The starting design was a 90-residue minibinder modelled against a phage tail tip lysozyme from Novosphingobium, possibly just one domain of it.

Target: MPNFIRLAPAIMGDLIIAFELTPVQAAAIVGNLGTESANFTAYHERGQAENKGGYGWAQWTGPRRKTFFAWADAHHLQRDSEAASLGYLEHELNTSYRRSITTLKKQSDLNKATHAFMISFEGPGIPNEADRQNHARIALAEYNRLHPVGSH

Starting design: MSRRRRRRRAAEARLRRLEEELDSIIEEHIASGGSSDAEYSFSRRLRKLAKALGIENYEKMEDYELYNRLNRALSDDSFRERLIRRLARQ

Folding the sequences together gives this model.
Amino acid sequence: MPNFIRLAPAIMGDLIIAFELTPVQAAAIVGNLGTESANFTAYHERGQAENKGGYGWAQWTGPRRKTFFAWADAHHLQRDSEAASLGYLEHELNTSYRRSITTLKKQSDLNKATHAFMISFEGPGIPNEADRQNHARIALAEYNRLHPVGSH
Amino acid sequence: MSRRRRRRRAAEARLRRLEEELDSIIEEHIASGGSSDAEYSFSRRLRKLAKALGIENYEKMEDYELYNRLNRALSDDSFRERLIRRLARQ
């Protein structure tokens, strides 16, 4: 968890600005990413001919992975970089997954927001939802610790 | 031209109702907390909507996979335009 706790608040801050989210809603996204990326430590093994796993912090597979790679290349970003993963995440959420943000913005409960993002954006075959919700809870707690109530 | 415009307006209205159904499906699913009745309703309504949208192989998809596919389809401008044109011919 240390790597996740260290990175989550800044990523949440960026998402809040990018999509005008509440901290709860941003934590829902970051919680899902934390589960997909093994606490922001995994992209995908390079040099193996495996096209069965995901790539990036959202574990893009199949046609989405191909589009992610093309997007990263076009932006001169390494495929195994934070900038590529977060940049492409924002790209999809502004284009082919814009409804995922619309759905997320209707949620005020952390677990429900985490669930909404999981199914509308990730669509996992094996949900592992308890882990996503645990990550979301930890992300929100750390963000709030760094942004106490008196920061209106 | 007037007749063609009316058919397109009607098709756009049908598309909006399909989008509203997808929104209703997910909102009710999220609100329910996953009861057996809610799970059955979610699964059944998703497949009915997938059929109406012309999604291939929807019978073989898991529920969350199918929702994600429908969510992406209705976010895709090319898909939406093709659907509007198909609905206007009906």
């Amino acid at each position: 968890m240390p790597n996740f706790i260290r990175l989550a608040p800044a990523i949440m801050g960026d998402l809040i600005i990018a999509f005008e989210l509440t901290p709860v809603q941003a934590a829902a996204i970051v919680g899902n990413l934390g589960t997909e990326s093994a606490n922001f430590t995994a992209y995908h093994e390079r040099g193996q001919a495996e096209n069965k796993g995901g790539y990036g912090w959202a574990q893009w597979t199949g046609p989405r992975r191909k589009t992610f790679f093309a997007w990263a290349d076009a932006h001169h970003l390494q495929r195994d970089s934070e900038a590529a993963s977060l940049g492409y995440l924002e790209h999809e959420l502004n284009t082919s997954y814009r409804r995922s943000i619309t759905t997320l913005k209707k949620q005020s409960d952390l677990n429900k927001a985490t669930h909404a993002f999981m199914i509308s954006f990730e669509g996992p075959g094996i949900p592992n939802e308890a882990d996503r919700q645990n990550h979301a809870r930890i992300a929100l707690a750390e963000y709030n610790r760094l942004h106490p109530v008196g920061s209106h | 031209m007037s007749r063609r415009r009316r058919r397109r307006r009607a098709a756009e209205a049908r598309l909006r109702r399909l989008e509203e159904e997808l929104d209703s499906i997910i909102e009710e699913h999220i609100a329910s907390g996953g009861s057996s009745d809610a799970e059955y309703s979610f699964s059944r309504r998703l497949r009915k909507l997938a059929k109406a949208l012309g999604i291939e192989n929807y019978e073989k998809m898991e529920d969350y996979e199918l929702y994600n596919r429908l969510n992406r389809a209705l976010s895709d401008d090319s898909f939406r335009e093709r659907l509007i044109r198909r609905l206007a011919r009906q």

The binder sat on the target mainly through its first and third helices. Its Ile26, Ile30, Tyr64 and Tyr67 covered a patch around the target's Ile119, while its Asp23, Glu27 and Asp77 paired with the target's Arg99, Lys106 and Arg98, respectively. All structures and binding effects here, however plausible, were computed rather than measured. Each candidate was built on and compared with the parent sequence, meaning the best design up to that point.

With D23Q/I30W, predicted binding deteriorated sharply, and no reliable pose emerged. Gln23 removed the charge facing the target's Arg99, and Trp30 put a large ring where isoleucine had fitted against the target's Gln107, Lys112 and Ala116. Either substitution could have been responsible.

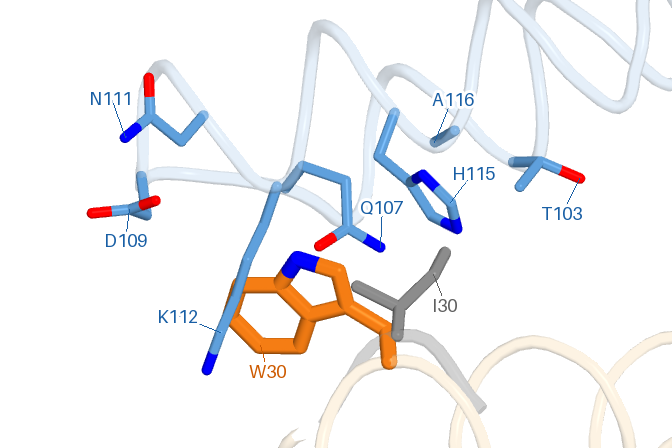
I30W overlaid on the earlier pose near target Gln107, Lys112 and Ala116, with the old side chain gray, the new one orange and target residues blue. Each close-up shows one of several predicted models, with close polar atoms joined by dashes; the description keeps to bonds found in a majority of the models.

The E27F/E65D candidate was predicted to be a far weaker binder than the parent sequence, also without a dependable pose. Phenylalanine could not keep Glu27's salt bridge to the target's Lys106, whereas Glu65 had only grazed the target's Gly123. That made position 27 the likelier culprit, though it was not tested alone.

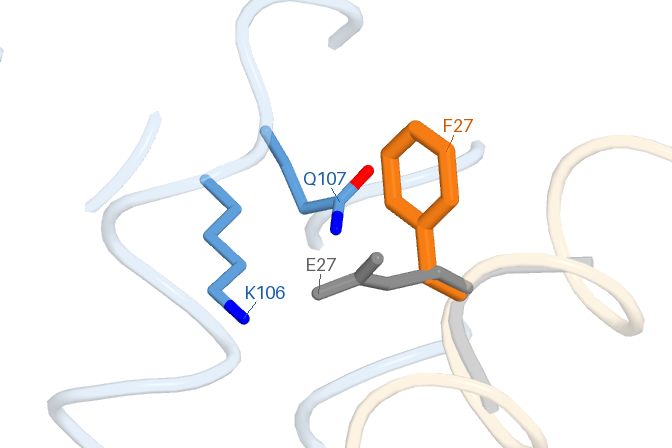
E27F beside target Lys106 and Gln107.

Consider Y67S, which left predicted binding about the same. On helix 3, Tyr67 had rested against the target's Ile119 and Ser120. Serine instead hydrogen bonded to the Ile119 backbone, perhaps offsetting the lost packing. Tyrosine stayed.

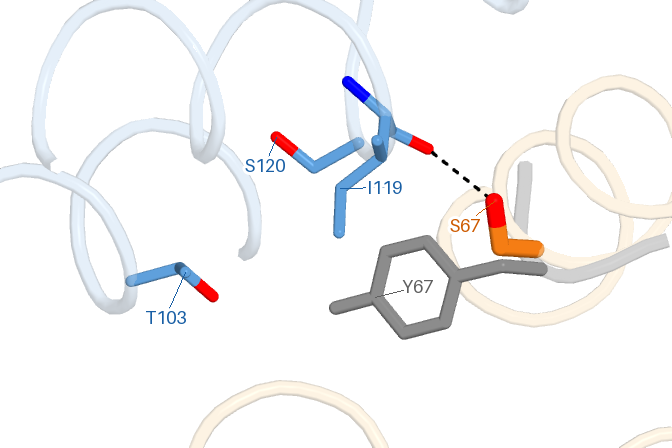
Y67S with target Thr103, Ile119 and Ser120.

With E20D, computed binding held steady. Neither acid made a lasting target contact from this spot on helix 1, and Glu20 was retained.

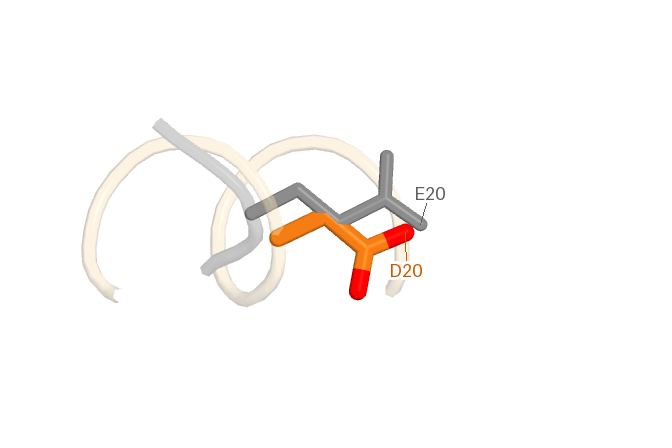
E20D, with no target residue near enough to draw.

The E27L/S75K candidate was a much weaker binder in the prediction and had no trustworthy pose. Leu27 gave up the charge pairing with the target's Lys106. Lys75 put a long, positive side chain where serine had nestled against the target's Ser96, Arg98 and Arg99, inviting crowding and repulsion.

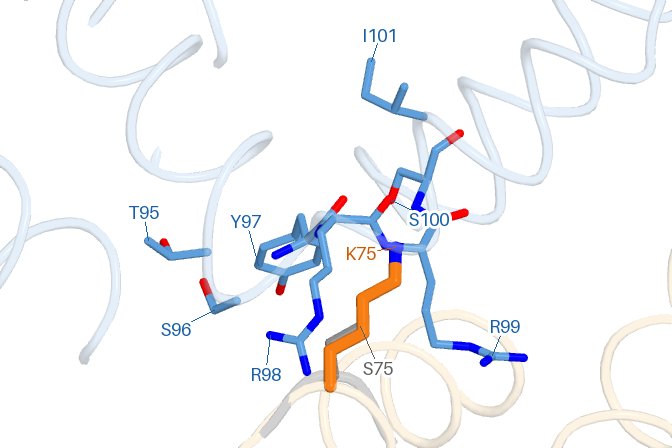
S75K overlaid on the earlier pose near target Ser96, Arg98 and Arg99.

Next came I26F/I30D, which greatly worsened predicted binding and left the pose uncertain. Phe26 added bulk against the target's Thr103 and Ile119, and Asp30 brought a charge to a packing site by its Ala116. Either could have spoiled the fit of helix 1.

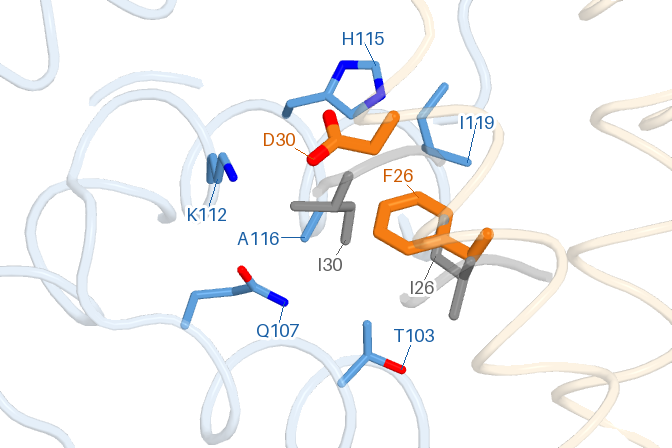
I26F/I30D with target Thr103, Lys112, Ala116 and Ile119.

With S75A, modelled binding was essentially unchanged. Alanine still touched the target's Ser96 and Arg98 and kept the hydrogen bond from its own backbone to Arg98, so the hydroxyl appeared dispensable. The parent sequence remained the starting design.

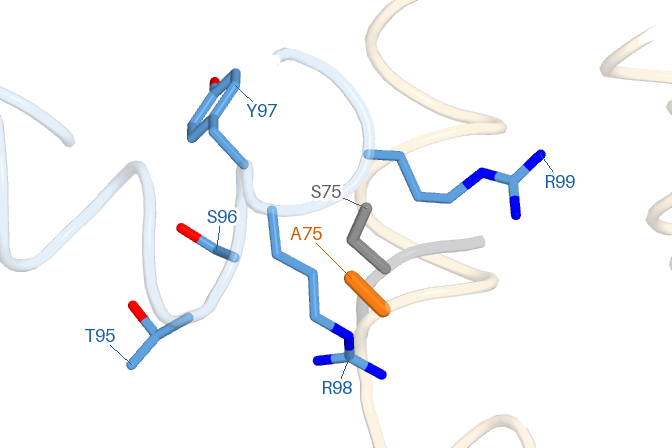
S75A with target Ser96, Arg98 and Arg99.

The I26L/R72H candidate was predicted to be a stronger binder and became the parent sequence. Leu26 met the target's Thr103 and Ile119 just as isoleucine had. His72 kept arginine's contact with the target's Tyr97 and added Ser96, while the binder's Glu19 gained a salt bridge to the target's Arg99. Shedding positive charge near this basic stretch may have helped, but the two substitutions were not separated.

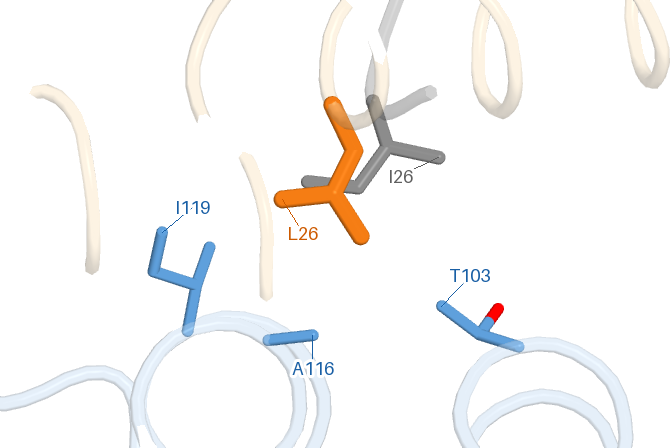
I26L with target Thr103, Ala116 and Ile119.

Consider N68K, which improved predicted binding and was carried forward. Asn68 had hydrogen bonded to the target's Tyr97 and the backbone of Ser120 and Phe121. Lysine lay along Tyr97 and Phe121 through Gly123, bonding to the Glu122 backbone. Its longer reach apparently outweighed both the nearby positive charge of the target's Arg64 and the loss of binder Glu27's salt bridge.

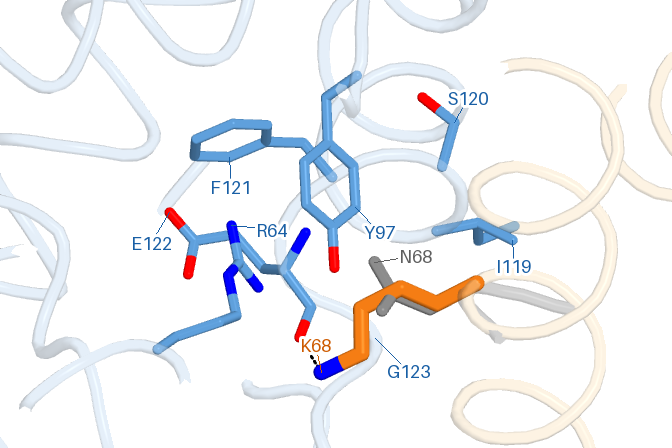
N68K with target Arg64, Tyr97, Phe121, Glu122 and Gly123.

With E19D/D77N, predicted binding fell steeply. Asp19 kept the salt bridge to the target's Arg99 and added one to Arg98, but neutral Asn77 on helix 4 lost its own pairing with Arg98. The binder's Asp23 also let go of the target's Lys106. These losses may explain the drop, though neither substitution was isolated.

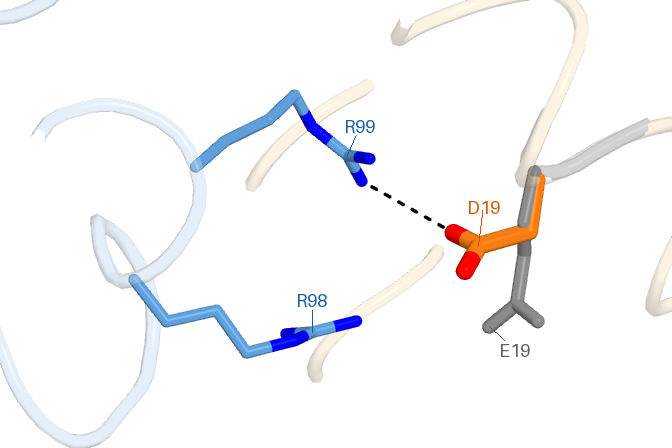
E19D with target Arg98 and Arg99, the old binder overlaid on the new pose.

The I30L/N71T candidate was a stronger binder by prediction and took over as the parent sequence. Leu30 lay against the target's Lys112 and His115, where isoleucine had touched His115 and Ala116. Thr71 traded asparagine's hydrogen bonds to the target's Arg99, Ser100 and Ser120 for packing on Arg99 and Ser120. The binder's His29 and Tyr64 also settled against His115, suggesting that the pair improved the overall fit.

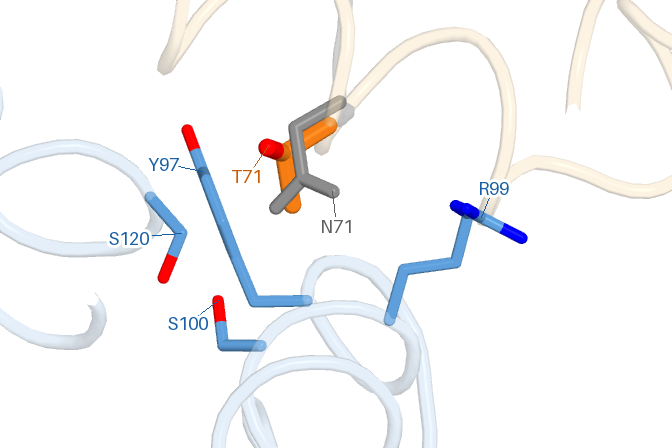
N71T with target Arg99, Ser100 and Ser120.

Then came E65K, which left expected binding much as it was. Both side chains merely brushed the target's loop around Gly123, probably too lightly for the charge reversal to matter. Glu65 stayed.

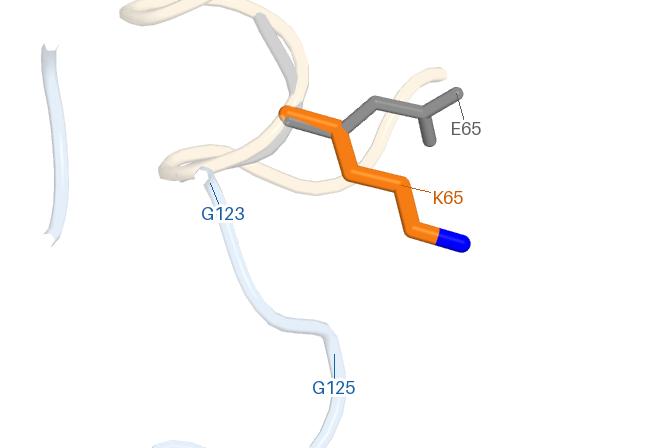
E65K near target Gly123 and Gly125.

With K68P, modelled binding deteriorated badly. Proline touched only the target's Phe121, giving up lysine's broad contact and the backbone hydrogen bond to the target's Ile119. Lacking an amide hydrogen, it may also have distorted helix 3.

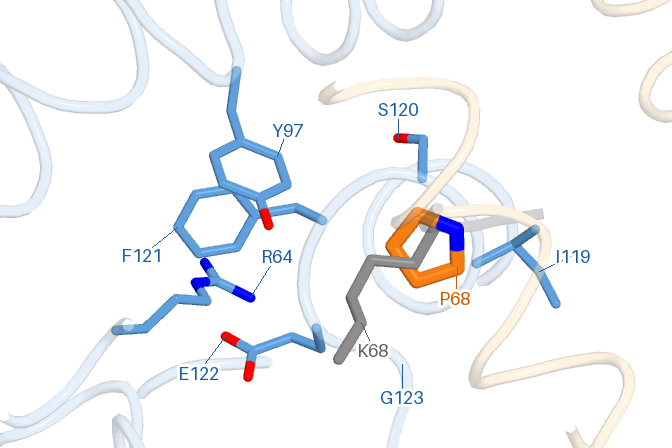
K68P with target Tyr97, Ile119, Phe121 and Glu122.

The Y67H/T71N candidate was predicted to bind more weakly than the parent sequence. His67 kept the packing on the target's Ile119 and Ser120 and bonded to the Ile119 backbone, while Asn71 regained hydrogen bonds to Ser100 and Ser120. These local contacts did not explain the decline, though elsewhere the binder's Glu19 lost its salt bridge and His29 its packing.

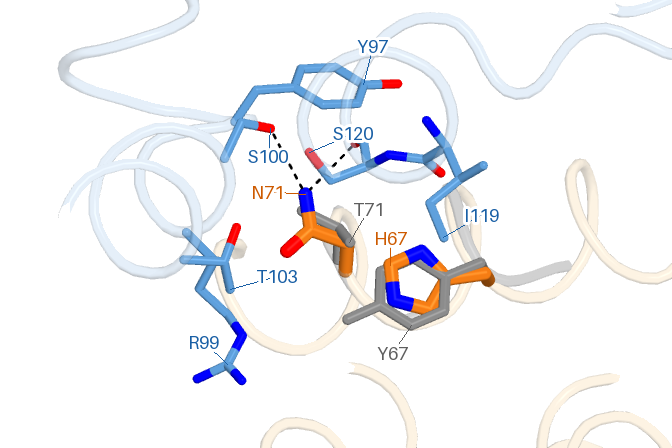
Y67H/T71N with target Arg99, Ser100, Ile119 and Ser120.

Consider Y64M/T71S, which made predicted binding far worse. Met64 still reached the target's Met118, Ile119 and Pro127 but lost the aromatic ring's contacts with His115 and Gly123. Ser71, without threonine's methyl group, only skimmed the target's Arg99 and Ser120. Both substitutions thinned the packing, so either or both may have been costly.

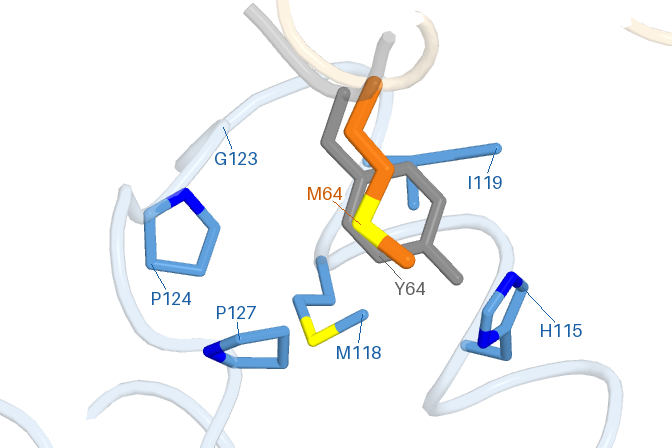
Y64M with target His115, Met118, Ile119, Gly123 and Pro127.

The best design overall therefore carried I26L/I30L/N68K/N71T/R72H. It had a confidently modelled interface and was predicted to bind far better than the start.

Final design: MSRRRRRRRAAEARLRRLEEELDSILEEHLASGGSSDAEYSFSRRLRKLAKALGIENYEKMEDYELYKRLTHALSDDSFRERLIRRLARQ

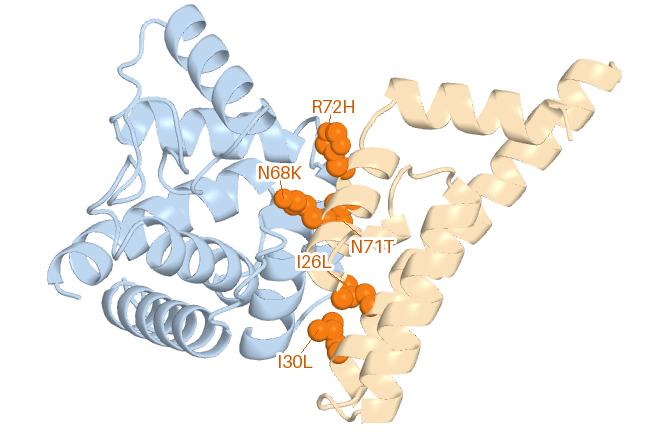
The final complex, with the target pale blue, the binder pale orange and side chains that differ from the start shown as orange spheres.

For this target, the predictions favored binder leucines at 26 and 30 and tyrosine at 64, covering the target's Thr103, His115 and Ile119. They also favored lysine at 68 along the target's Phe121 to Gly123, with threonine at 71, histidine at 72 and a small residue at 75. Acids at 19, 23 and 77 complemented the target's Arg98, Arg99 and Lys106, while positions 20, 65 and 67 tolerated the single substitutions tried.

The clearest thing to avoid was proline at 68. On evidence from paired substitutions only, the predictions also disfavored aromatic bulk at 26 or 30, an acid at 30, hydrophobic residues at 27, lysine at 75, neutralizing 23 or 77, and smaller side chains at 64 or 71.